Target, a putative bacterial pre-16S rRNA nuclease: MSILSIDFGERRIGLAVSDPFETMALPLPPLERTNRVEDARRIAQTARDRGIRELVMGLPLTLQGERGPAAQKTEAFAELLRAALPEGEIHFVDERMTTAQASKVLIAADLSRKRRKQVIDGMAAALILDTYLARRKRP

Starting binder, a 116-residue nanobody: EVQLVESGGGQVETGGSLRLSCQASGSTFSEYGMAWFRQRPGKEREFVATISSMIGRTTYGSSVKGRFTISRDNAKSTVYLQMNSLKPEDTAVYYCYAATPYEPSWGQGTQVTVSS

The site centres on a target loop carrying Asp19, Phe21, Thr23 and Met24, continues through the strand at Leu26, and extends onto a helical surface that includes Met123, Leu127 and Asp130. The binder's framework and CDR3 cover the loop and strand, while its CDR2 reaches the helices. Numbering is sequential along each chain and follows no antibody scheme. All structures and binding changes described here are computed, with none measured experimentally.

The first candidate, T100A in the binder's CDR3, is predicted to weaken binding. Both Thr100 and its replacement only graze target Leu26. Elsewhere, target Met24 exchanges binder Tyr97 for Thr50 as a packing partner, and binder Thr59 meets target Arg138. These shifts do not clearly explain the loss, and the starting design remains the current lead.

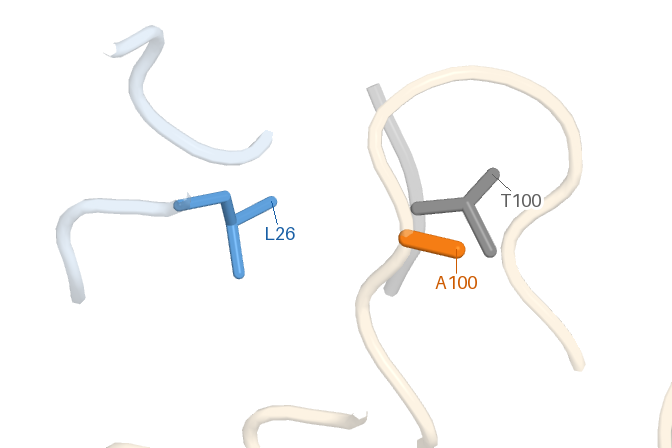
T100A beside target Leu26, with the old side chain in gray, the new one in orange and the target in blue. Dashes in these pictures mark polar contacts in a single prediction; a bond that most other predictions lack is treated as absent in the text.

With G33V in CDR1, the nanobody becomes a much weaker binder in the model. Binder Gly33 lies at the edge of contact with target Met24 and Leu26, whereas the valine variant cannot be placed reliably. A branched side chain may need more room than this spot offers.

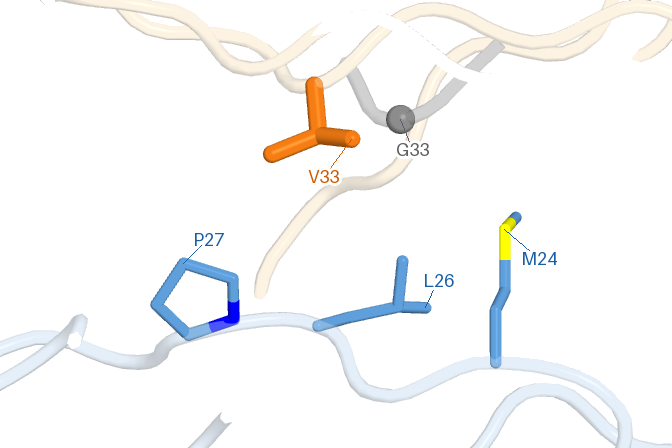
G33V with target Met24, Leu26 and Pro27.

T50D in CDR2 is expected to be highly detrimental relative to the current lead. Binder Thr50 rests against target Thr23, and no dependable complex emerges with aspartate. One plausible cost is the partial burial of a charged group that would otherwise be surrounded by water.

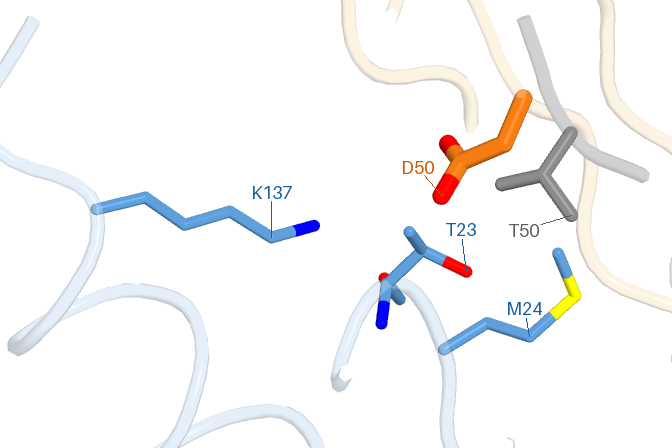
T50D near target Thr23, Met24 and Lys137.

R57Y, also in CDR2, strongly destabilizes the modelled complex. Binder Arg57 lies against target Asp130 and forms a salt bridge with it. Neutral tyrosine cannot supply that charge pairing, which probably contributes to the loss, although the variant's own binding geometry is uncertain.

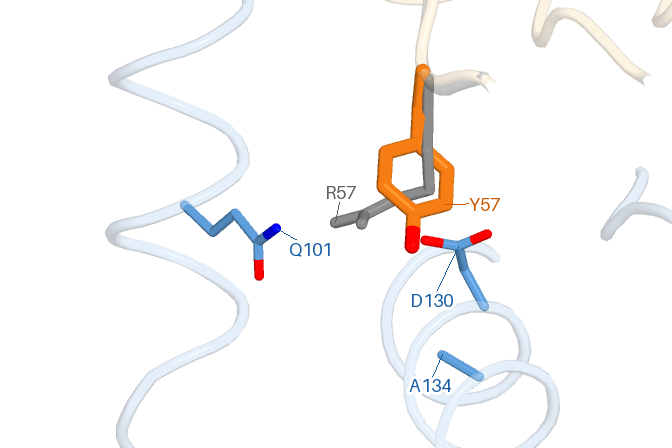
R57Y overlaid on the earlier design's pose, with target Gln101, Asp130 and Ala134.

The binding prediction for A99V in CDR3 is a large loss. The methyl group of binder Ala99 sits against target Leu26, and the valine candidate has no well-defined bound arrangement. Added hydrophobic bulk helps only where there is space for it, and alanine may already fill this gap.

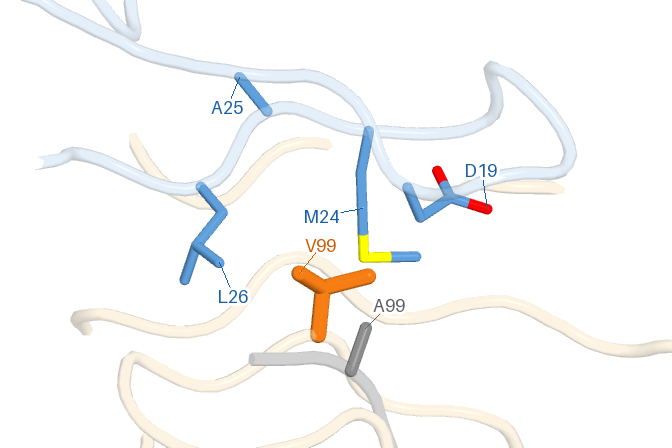
A99V among target Asp19, Met24, Ala25 and Leu26.

The CDR1 mutation G33A weakens predicted binding. Binder Ala33 packs against target Met24, which glycine only approached, but binder Thr50 loses its packing with target Thr23. Even a methyl group here may shift the neighbouring interface, so a new contact need not be a net gain. The starting design stays in the lead.

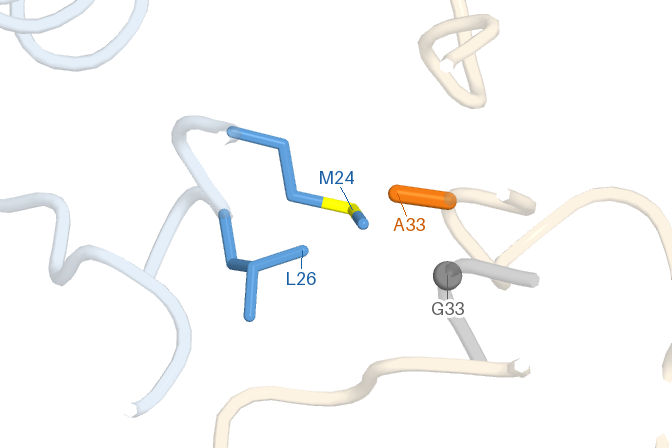
G33A next to target Met24 and Leu26.

Introducing G33S/M54W, in CDR1 and CDR2, yields a stronger predicted binder. Binder Met54 packed against target Val119 and Met123. Trp54 keeps those partners, adds target Pro27 and Ala126, and hydrogen-bonds to the backbone of target Ala25. Binder Ser33 only brushes target Met24, Ala25 and Leu26. Binder Thr50 gains packing with target Met24, while binder Ile55 loses target Leu127 and binder Tyr97 loses its hydrogen bond to target Asp19.

An indole seems well suited to bridging strand and helix, since it combines a broad nonpolar face with a hydrogen-bond donor. Neither mutation is tested alone, however, so the gain belongs to the pair. Both are carried forward.

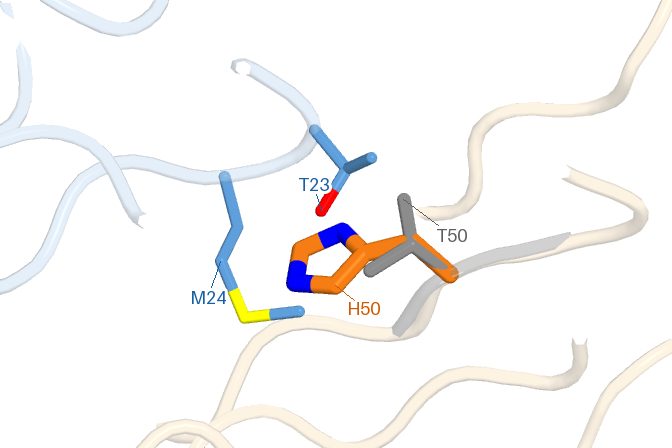
T50H overlaid on the earlier design's pose, with target Thr23 and Met24.

T50H, evaluated on the starting design just before that pair, is predicted to be highly detrimental and is not kept. The candidate cannot be positioned with confidence, and an imidazole ring may be too large for the space binder Thr50 occupies beside target Thr23. The G33S/M54W candidate, now the current lead, therefore retains Thr50.

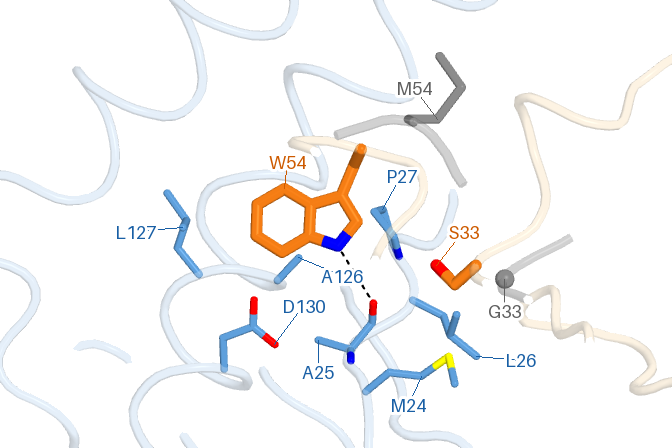
G33S/M54W with target Met24, Ala25, Leu26, Pro27, Ala126 and Leu127.

T100I in CDR3 stabilizes the computed complex and joins the current lead. Like threonine, binder Ile100 makes only glancing contact with target Leu26, and the changes occur around it. Binder Pro101 and Tyr102 now pack against target Val17, and binder Tyr97 regains its hydrogen bond to target Asp19. Binder Pro101 gives up a backbone hydrogen bond to target Arg50, and binder Thr50 its packing with target Met24. Given the earlier loss with alanine, a larger, branched side chain may help by shaping the loop.

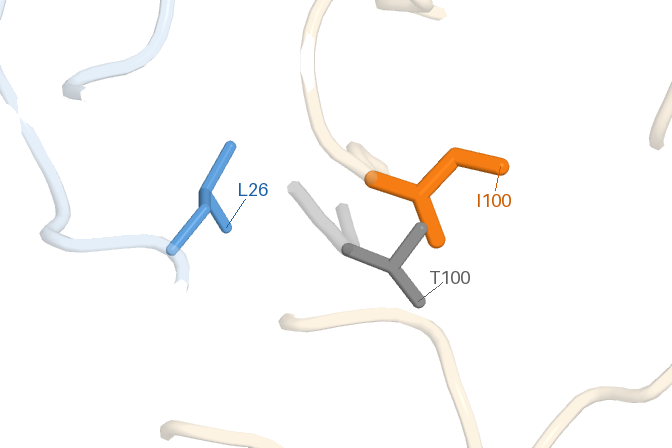
T100I beside target Leu26.

For Y102M in CDR3, the predicted effect on binding is a large loss. Binder Tyr102 spans target Val17, Leu28 and Arg50, whereas methionine retains only Arg50. New packing between binder Ala99 and target Met24 does not compensate. The flat ring appears to cover this nonpolar patch in a way that a slender, flexible chain cannot.

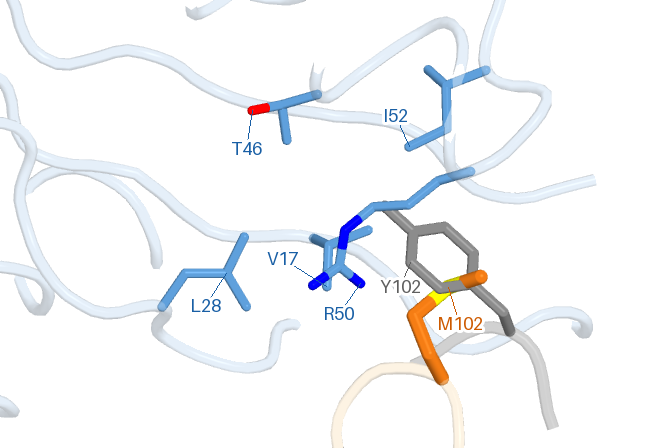
Y102M with target Val17, Leu28, Thr46, Arg50 and Ile52.

The CDR3 mutation A99I greatly weakens modelled binding. In the current lead, binder Ala99 is in marginal contact with target Asp19, Met24 and Leu26, and the isoleucine variant gives no trustworthy structure of the complex. Together with the valine result, this suggests a space too tight for branched side chains.

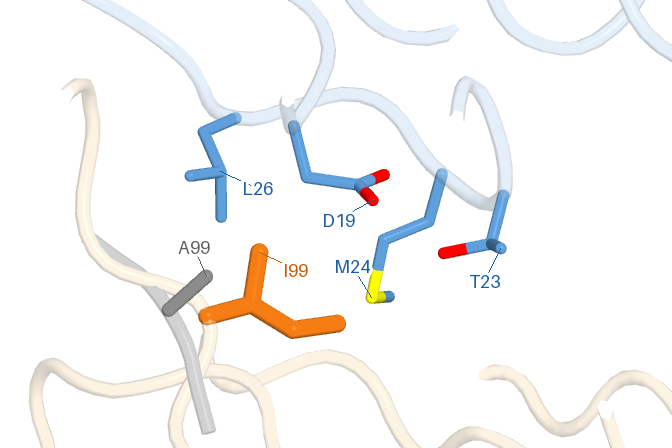
A99I among target Asp19, Thr23, Met24 and Leu26.

Swapping in Y97L in CDR3 leaves a far weaker predicted binder. Binder Tyr97 hydrogen-bonds to target Asp19 and packs against Asp19, Phe21 and Met24 of the same loop. Leucine lacks both the hydroxyl and the reach of the ring, but this candidate's placement is too uncertain to show which matters. The current lead keeps tyrosine.

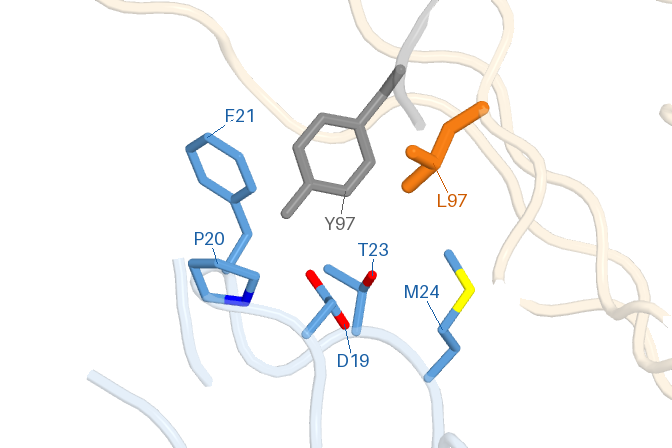
Y97L facing target Asp19, Pro20, Phe21, Thr23 and Met24.

Relative to the current lead, T50L in CDR2 is expected to be severely detrimental. Binder Thr50 now only skims target Thr23 and Met24, yet the leucine variant finds no convincing fit. Aspartate, histidine and leucine all fare badly despite their different chemistry, which points to a need for threonine's compact shape.

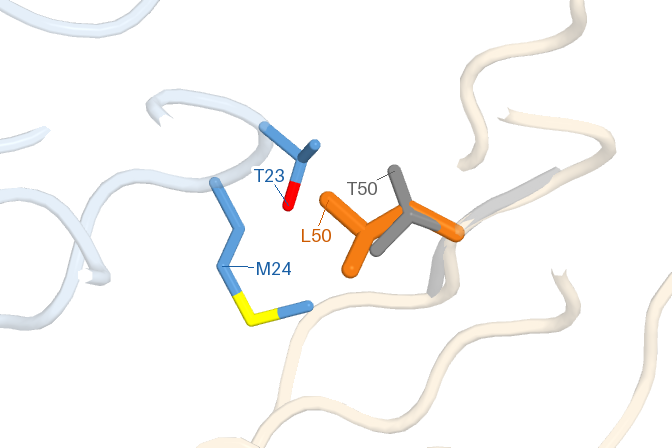
T50L overlaid on the earlier design's pose, with target Thr23 and Met24.

P104H in CDR3 stabilizes the predicted complex and is carried forward. Binder Pro104 packed against target Pro20, and histidine keeps that contact while reaching target Phe21. Binder Thr50 and Ala99 regain packing with target Met24 and Leu26, respectively, as binder Ser33 eases away from target Met24. The imidazole may help by offering a ring surface to the aromatic Phe21, though removing proline could also let CDR3 settle differently.

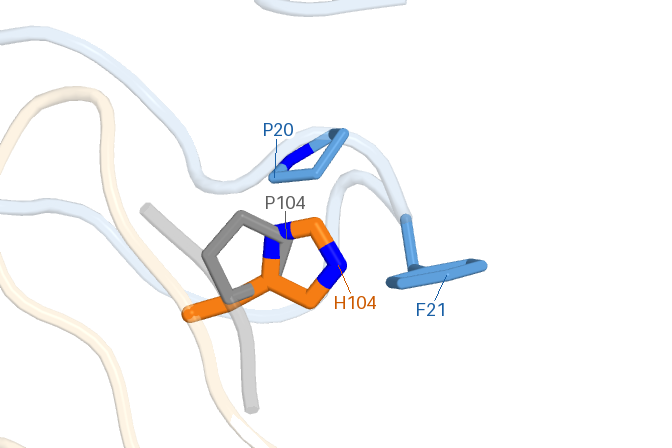
P104H against target Pro20 and Phe21.

The binding prediction for Y97L, now made in the lead that carries His104, is essentially no change. Binder Leu97 still packs against target Phe21 and Met24 but loses the hydrogen bond and packing with target Asp19. Binder Ala35 gains contact with target Met24, and binder Phe47 with target Lys137. The two Y97L candidates differ only at position 104, so His104 may secure the target loop well enough to make tyrosine dispensable. The current lead is unchanged.

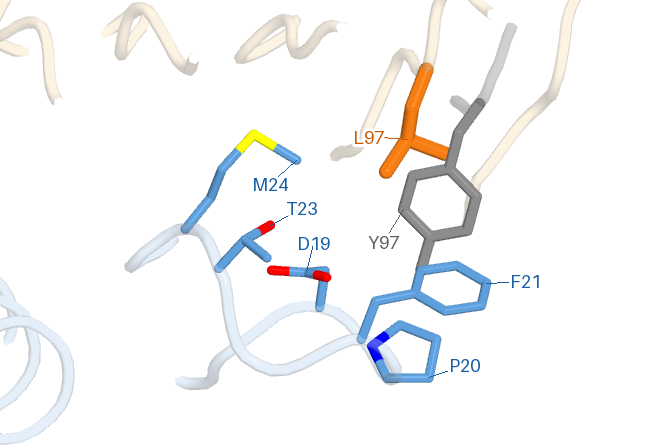
Y97L with target Asp19, Pro20, Phe21, Thr23 and Met24.

The best design overall carries G33S/M54W/T100I/P104H and is predicted to bind far better than the start, with a confidently modelled interface.

Its sequence is: EVQLVESGGGQVETGGSLRLSCQASGSTFSEYSMAWFRQRPGKEREFVATISSWIGRTTYGSSVKGRFTISRDNAKSTVYLQMNSLKPEDTAVYYCYAAIPYEHSWGQGTQVTVSS

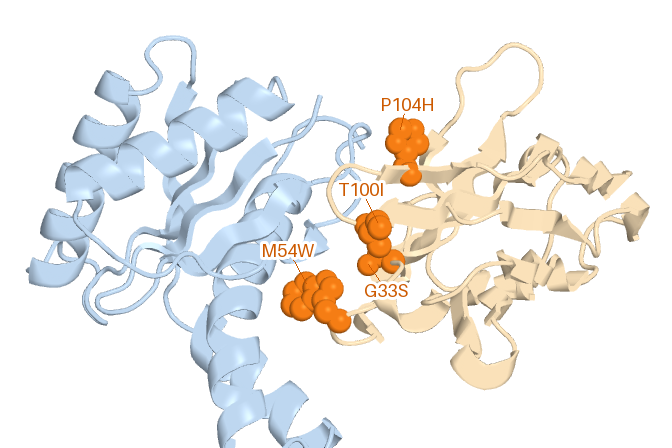
The final complex, with the target in pale blue, the binder in pale orange and the side chains that differ from the start as orange spheres.

For this target, the predictions favor ring-bearing side chains over the nonpolar parts of the site. Binder Trp54, favored together with Ser33, links the backbone of target Ala25 to the helix at Met123, Ala126 and Leu127. Beside it, binder Ile55 covers target Val105 and Met123, and binder Arg57 supplies a positive charge for target Asp130. Binder Pro101 and an aromatic Tyr102 cover target Val17 and Leu28, apparently helped by a branched Ile100. The target loop from Asp19 to Met24 is held by binder Tyr97 and His104, along with framework Phe37, Phe47 and Trp106.

Near target Thr23, Met24 and Leu26, the predictions favor small binder residues: threonine at 50, alanine at 99, and at 33 either glycine or, alongside Trp54, serine. They disfavor alanine or valine at 33, bulkier or acidic residues at 50, and branched residues at 99. They also disfavor trading Arg57 for tyrosine or Tyr102 for methionine, and they tolerate leucine at 97 only in the design that already has His104.